Scientist: How does a small protein hold on to a helical surface where greasy leucines and isoleucines lie among charged side chains? The target is the flagellar protein FlgN from a Clostridiaceae bacterium, and the binder is a 63-residue minibinder.

The target sequence is: MEAINLIKQLNKISGRKLNLLQELESLTFKQKEYIKEKKYDEVDQVIQEKQKLMDLIDKLDADFAIYSQKLKNVLGIASLESLPGFNIEGTKELKEIVGEIYAKLTDIKKQDAENTTLLKNELNETRDRINHNNTFKQVTKAYGPAKPINPSYFFDKKK

The starting binder is: MMSREEFIEKVKKIKEEAKKETDDEEFAEAAEAFLESDVDNDQERQLMILYLRTLLFLAKMKR

This is the structural model for those sequences.
Amino acid sequence: MEAINLIKQLNKISGRKLNLLQELESLTFKQKEYIKEKKYDEVDQVIQEKQKLMDLIDKLDADFAIYSQKLKNVLGIASLESLPGFNIEGTKELKEIVGEIYAKLTDIKKQDAENTTLLKNELNETRDRINHNNTFKQVTKAYGPAKPINPSYFFDKKK
Amino acid sequence: MMSREEFIEKVKKIKEEAKKETDDEEFAEAAEAFLESDVDNDQERQLMILYLRTLLFLAKMKR
Repeated sequence: MEAINLIKQLNKISGRKLNLLQELESLTFKQKEYIKEKKYDEVDQVIQEKQKLMDLIDKLDADFAIYSQKLKNVLGIASLESLPGFNIEGTKELKEIVGEIYAKLTDIKKQDAENTTLLKNELNETRDRINHNNTFKQVTKAYGPAKPINPSYFFDKKK
Repeated sequence: MMSREEFIEKVKKIKEEAKKETDDEEFAEAAEAFLESDVDNDQERQLMILYLRTLLFLAKMKR
């Protein structure tokens, strides 16, 4: 009885999280499009909206941890990986939705990395245009520009 | 239009937020490089801020 109700709560929390991740995915796609269109104010707004979604997801993760610990205590297990062995109603649904959440997070992370690279490229292109204009002005004023920021700052491979 | 002083303040605020949430080395290095830069172009400053914010978000996703 208690374990069934705890699993129901975990499924509800996971369902809410998946819905928020679907919204996050949509915003991440919009972010990519706004970067390509050079609509940087809109990019800024999308990033703020994504942070708000992550704050909500963090709250859901905290709730999940609470209910997960209660379930572990009730069943006398150290890990939810032991849960399938109890054959409790809702366990299959929970495993499936947690898998969907993991897959969605992985894809969103990949898209965010791509969007970050796009912004890096836009920054490098903007710097190149500025350096080109400064070189033209330097020729007419007979004085060299300050050294440009080296693109290597943006391509550090430590990650 | 983002002044140099406003840019520095925004980068420092983003760094303070990041300390609470991540130890990401790529973010920290980019933020320090941007603070040391002699950028005097408003669009480039905006792009630097947006880039730092996307790096921070990506680091948070690693949680």

Colleague: It has to cover the hydrocarbon while accommodating the charges, and it starts out doing so mainly with helix 3. All the structures and binding changes here are computed predictions, not measurements.

Scientist: Call the best design so far the template. What does the first step, E25Q/E44Q, do to binding strength?

Colleague: Predicted strength is unaffected. Binder E44 loses its salt bridge to target R127, and in a shifted pose the glutamine rests on target T126 and I130. Position 25 has no lasting contact either way.

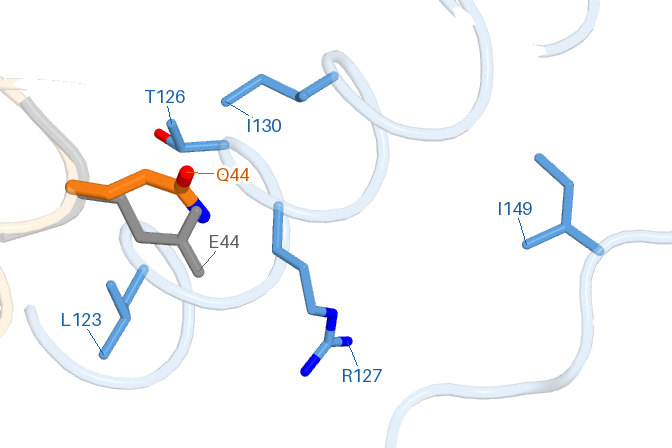
Binder edit E44Q near target L123, T126, R127 and I130, with the old side chain gray, the new one orange and target residues blue. Each close-up shows one of several predicted models, with close polar atoms joined by dashes; only those that persist from model to model count as bonds in the text.

Scientist: Does E17A/R53M bind better or worse than the template?

Colleague: Neither, it's predicted to be about the same. Binder E17 only grazes target Q51, and alanine makes no stable contact. Methionine at 53 keeps the packing against target I47 but gives up the salt bridge to D44, which appears dispensable here.

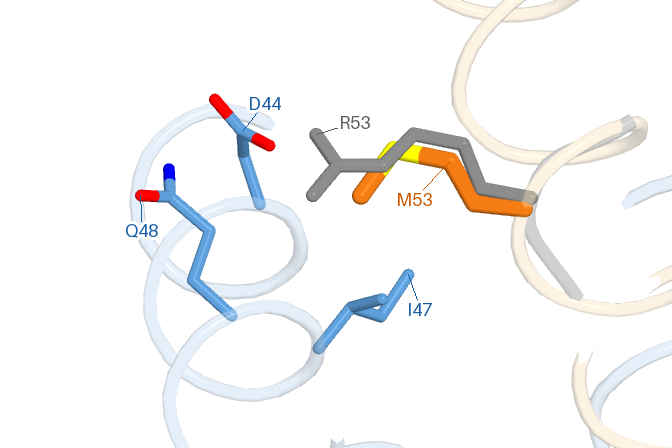
Binder edit R53M beside target D44, I47 and Q48.

Scientist: Is K60V worth synthesizing for tighter binding?

Colleague: Probably not; modelled binding looks unchanged. Valine cannot make the lysine's hydrogen bond to target Q51, and binder F34 leaves target L123. Water competes for such polar groups, so that bond may be worth little.

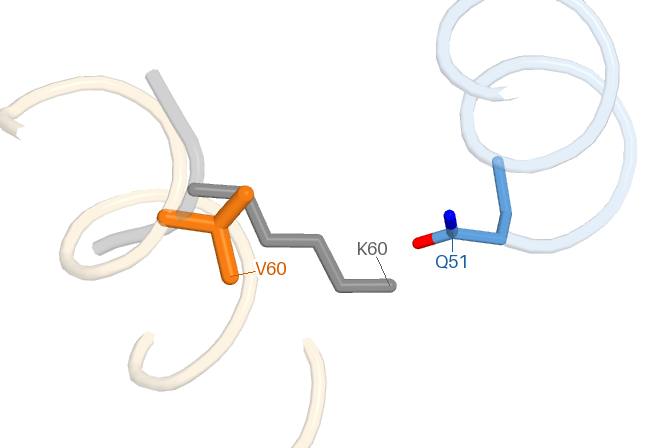
Binder edit K60V beside target Q51.

Scientist: Would M48D/R63Y tighten or loosen the grip?

Colleague: Loosen it, in the prediction. Binder M48 covers target L123, whereas the aspartate pairs with target K109 in a shifted pose. Tyrosine at 63 loses the arginine's salt bridge to target D61. A carboxylate is a poor partner for leucine, but this step alone cannot separate the edits.

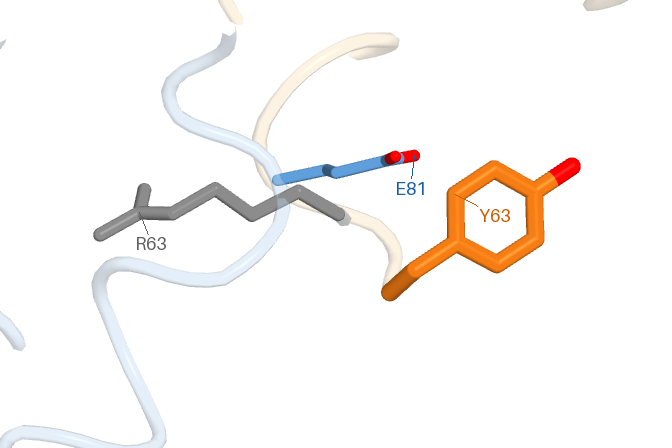
Binder edit R63Y with target E81, the old binder laid onto the new pose.

Scientist: Up, down or flat for E29S?

Colleague: Predicted binding is flat. This position is on binder helix 2, and neither glutamate nor serine steadily engages the target from there.

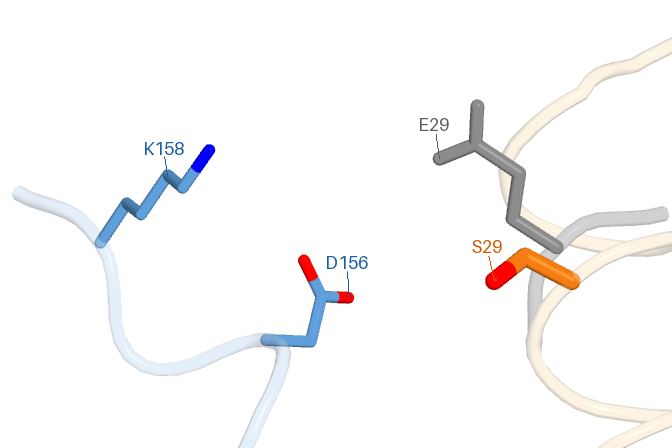
Binder edit E29S with target D156 and K158.

Scientist: What is the impact of E44W/Y51F?

Colleague: Computed binding strength decreases. Tryptophan spreads over target L123, T126, R127 and I130 without the glutamate's salt bridge. Phenylalanine keeps the tyrosine's target partners, T116 and K120, and adds L119 and L123. Meanwhile binder M48 and L50 lose their hold on those leucines, so the new rings may be displacing useful packing.

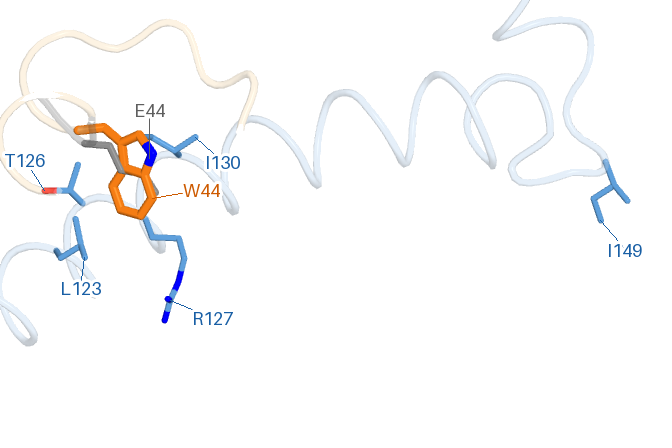
Binder edit E44W among target L123, T126, R127 and I130.

Scientist: If I order E25V/L50E, should I expect better or worse?

Colleague: Worse; predicted binding drops. Position 25 stays out of contact. Binder L50, in helix 3, nestles among target Y40, V43, D44 and L119. Glutamate loses Y40 and brings its negative charge close to D44, which probably explains the drop.

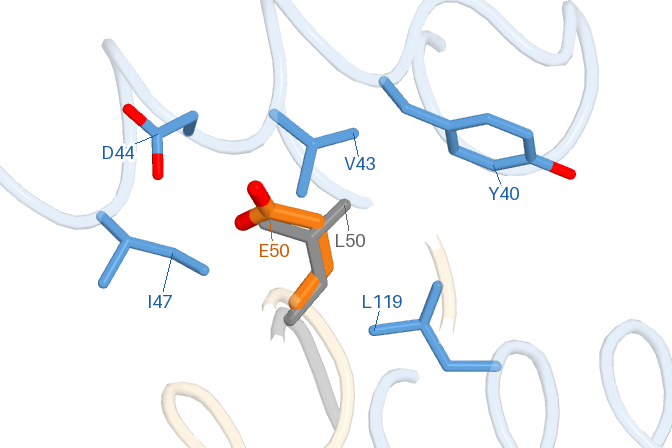
Binder edit L50E among target Y40, V43, D44 and L119.

Scientist: Is E29I worth making?

Colleague: Probably not; predicted binding looks unchanged. A hydrophobic side chain needs a surface to cover, and this isoleucine, like the glutamate, settles on nothing in the target.

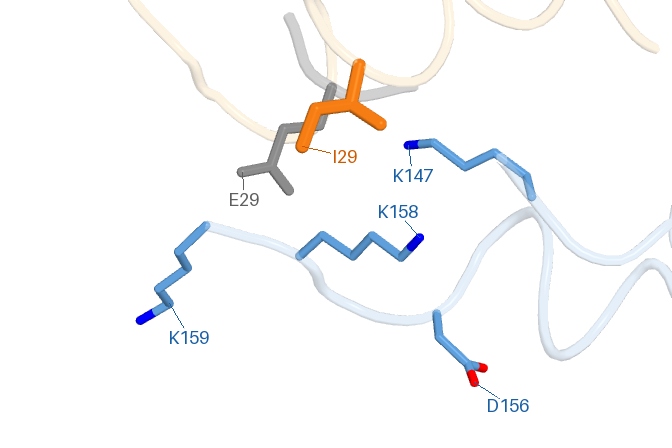
Binder edit E29I with target K147, D156, K158 and K159.

Scientist: Would E29D tighten or loosen things?

Colleague: Neither, by the prediction. Aspartate keeps the charge on a shorter side chain and still has no regular target partner.

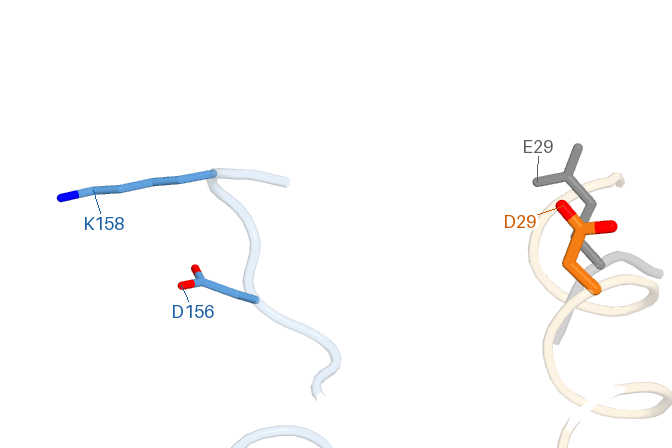
Binder edit E29D with target D156 and K158.

Scientist: Which way does E26A move binding?

Colleague: The prediction is flat. Alanine removes a charge from binder helix 2, but the glutamate has no persistent target contact to lose.

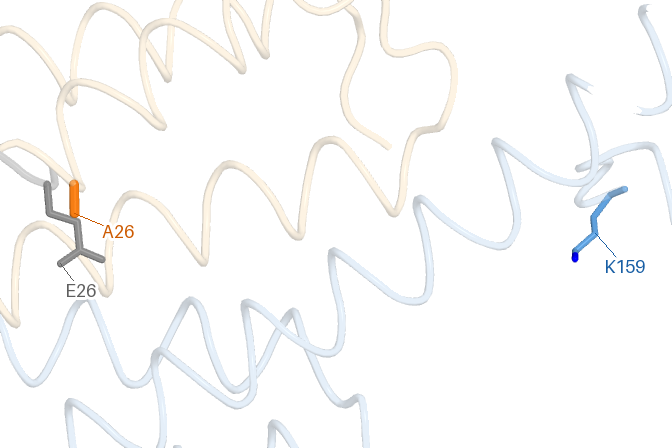
Binder edit E26A with target K159.

Scientist: How does E25R/L50H affect binding strength?

Colleague: Predicted strength decreases sharply. Position 25 again makes no stable contact. Histidine at 50 hydrogen-bonds to the backbone of target Y40 but abandons the leucine's packing on V43 and L119. Binder Q46 also loses its bond to target D41, and binder T54 leaves target L119. Both polar replacements of L50 come with an edit at 25, but together they suggest this spot needs hydrocarbon.

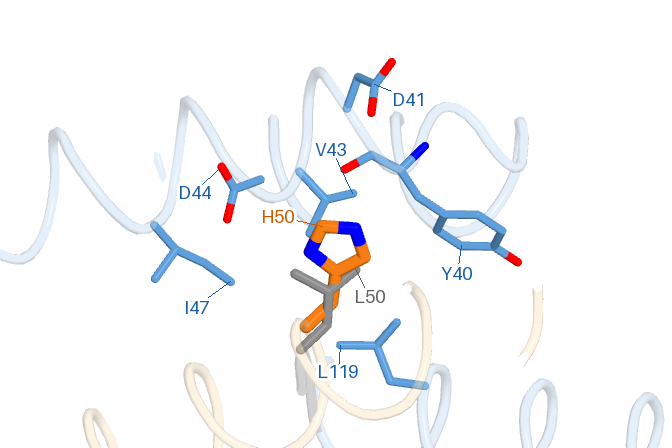
Binder edit L50H among target Y40, D41, V43, D44 and L119.

Scientist: Is R63Y by itself better or worse than the template?

Colleague: Neither, computed binding is about the same. The binder's end residue trades its salt bridge with target D61 for packing against Y102 and L105. That points to M48D as the likelier cause of the loss when the two are combined.

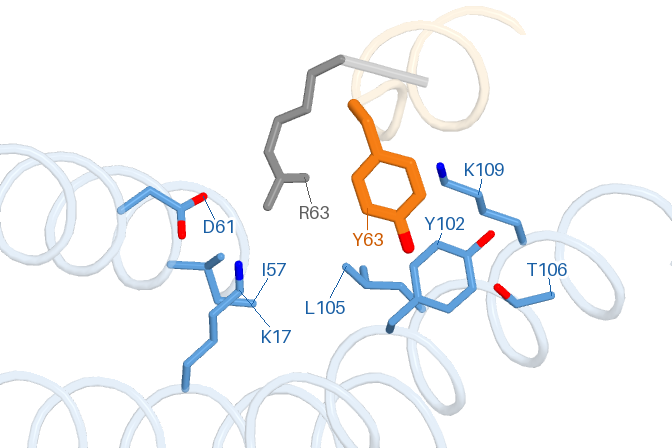
Binder edit R63Y near target D61, Y102 and L105.

Scientist: Would S37M be worth synthesizing?

Colleague: Probably not; expected binding is unchanged. Unlike serine, methionine reaches from this binder loop to target R127 and F155, and binder F34 also meets F155. The contacts don't explain why the extra packing brings no gain.

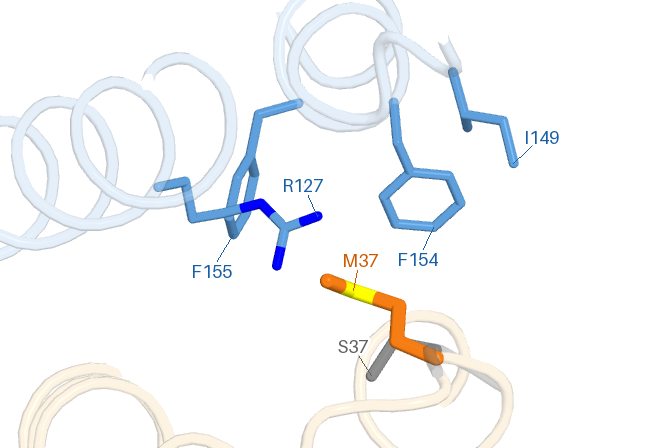
Binder edit S37M near target R127, I149, F154 and F155.

Scientist: Does R53I/M61I tighten or loosen the hold?

Colleague: It loosens the modelled hold. Position 53 keeps target I47 and loses the D44 salt bridge, as with the tolerated methionine. Isoleucine at 61 keeps target I108 and K109 but loses M54 and the backbone hydrogen bond to K109. Shorter reach may matter, or two beta-branched residues may strain helix 3; neither edit is isolated.

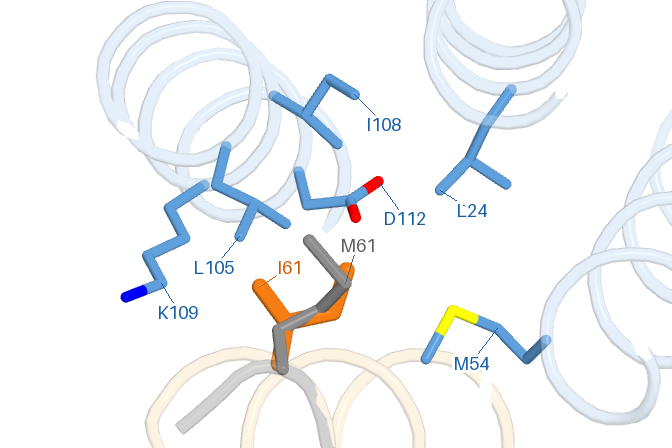
Binder edit M61I among target M54, I108 and K109.

Scientist: Up, down or flat for D24E/E44A?

Colleague: Flat, as computed. Binder loop position 24 stays off the target. Alanine at 44 drops the salt bridge to target R127 and merely brushes L123, T126 and I130. With glutamine also tolerated, losing that bridge seems insufficient to explain the E44W/Y51F result.

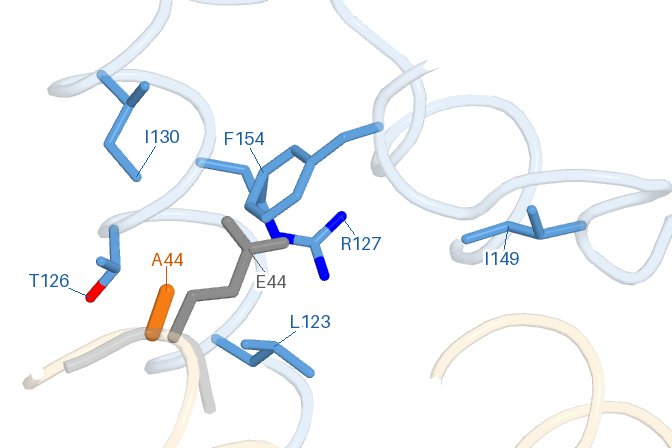
Binder edit E44A near target L123, T126, R127 and I130.

Scientist: What impact does A33E have?

Colleague: Predicted binding strength increases, and this becomes the template. The alanine on binder helix 2 has no stable target contact, while glutamate reaches target R127 to form a salt bridge. The gain plausibly comes from adding a complementary charge without sacrificing helix 3 packing.

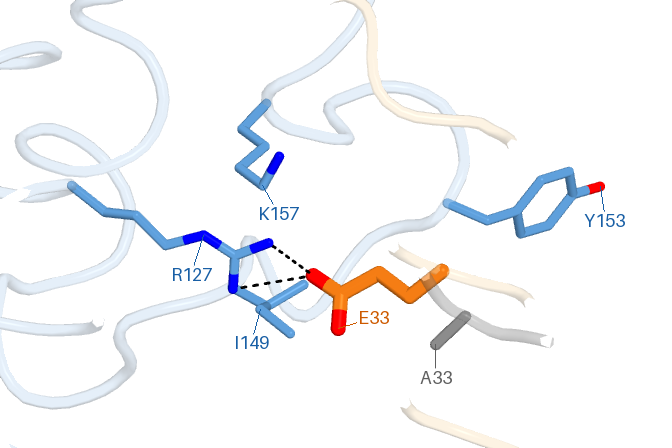
Binder edit A33E near target R127, I149, Y153 and K157.

Scientist: On that template, is Q46M better or worse?

Colleague: Neither, it's predicted to bind about the same. Binder Q46 lies against target Y40 and hydrogen-bonds to D41, while methionine only skims both. This looks like another polar contact the binder can spare.

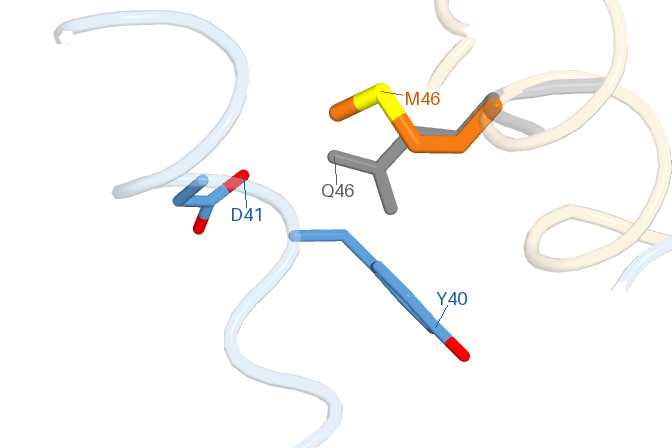
Binder edit Q46M beside target Y40 and D41.

Scientist: Is Y51R/T54V worth making?

Colleague: No, it's predicted to bind far worse. Binder Y51 lies against target T116 and K120. Arginine swaps T116 for L119 and puts a positive charge beside K120. Valine at 54 keeps the threonine's packing on target I47, T116 and L119 but has no hydroxyl. Repulsion is a likely cause, though the valine may contribute.

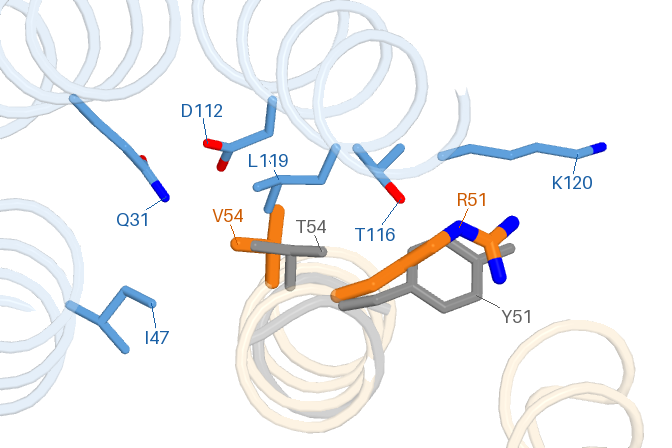
Binder edits Y51R/T54V among target I47, T116, L119 and K120.

Scientist: Would A30V/T54S tighten or loosen the grip?

Colleague: Tighten it, by the prediction, so both edits join the template. Position 30, on helix 2, has no steady target contact before or after. Serine at 54 gives up target I47 and L119 but stays against T116 and hydrogen-bonds to it, while binder Y51 gains L119. The smaller residue may let the tyrosine settle, or valine may support the binder's fold; neither can take sole credit.

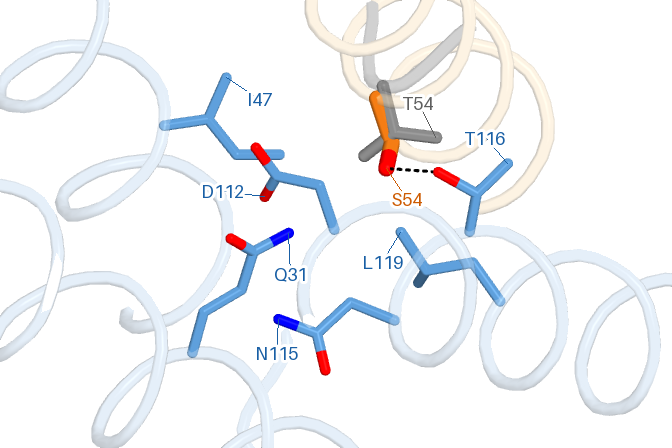
Binder edit T54S near target I47, T116 and L119.

Scientist: Which design comes out best overall?

Colleague: The one carrying A30V/A33E/T54S, predicted to bind better than the start, with a confidently modelled interface. The salt bridge from binder E33 is not among its steady contacts, so that explanation stays tentative.

Its sequence is: MMSREEFIEKVKKIKEEAKKETDDEEFAEVAEEFLESDVDNDQERQLMILYLRSLLFLAKMKR

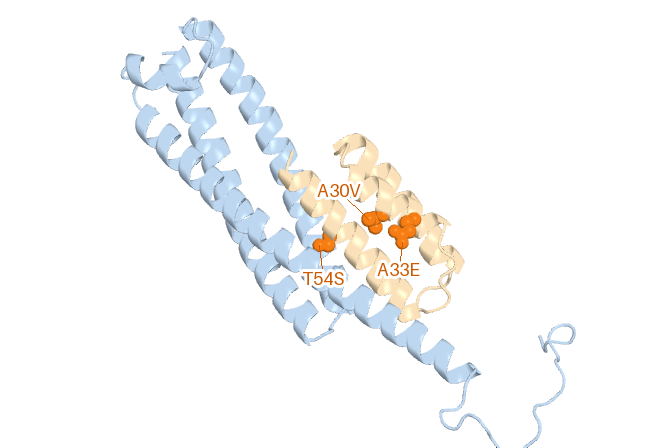
The final complex, with the target pale blue, the binder pale orange and side chains that differ from the start as orange spheres.

Scientist: So what does this target want from a binder?

Colleague: The predictions favor a largely hydrophobic face on helix 3. That means leucine at 50 for target Y40, V43 and L119, tyrosine at 51 against target K120, and flexible methionines at 48 and 61 for target L123 and M54, respectively. These preferences are inferred from paired edits. Binder L47, L55, F57 and L58 also carry the interface, but are untested.

They also favor glutamate at 33, and a small hydroxyl-bearing serine at 54 together with valine at 30. The polar contacts from binder 44, 46, 53, 60 and 63 look individually replaceable, and edits at 26 and 29 change little. The predictions argue against polar or charged residues at 48 and 50, like charges beside target D44 or K120, and added bulk that displaces existing packing.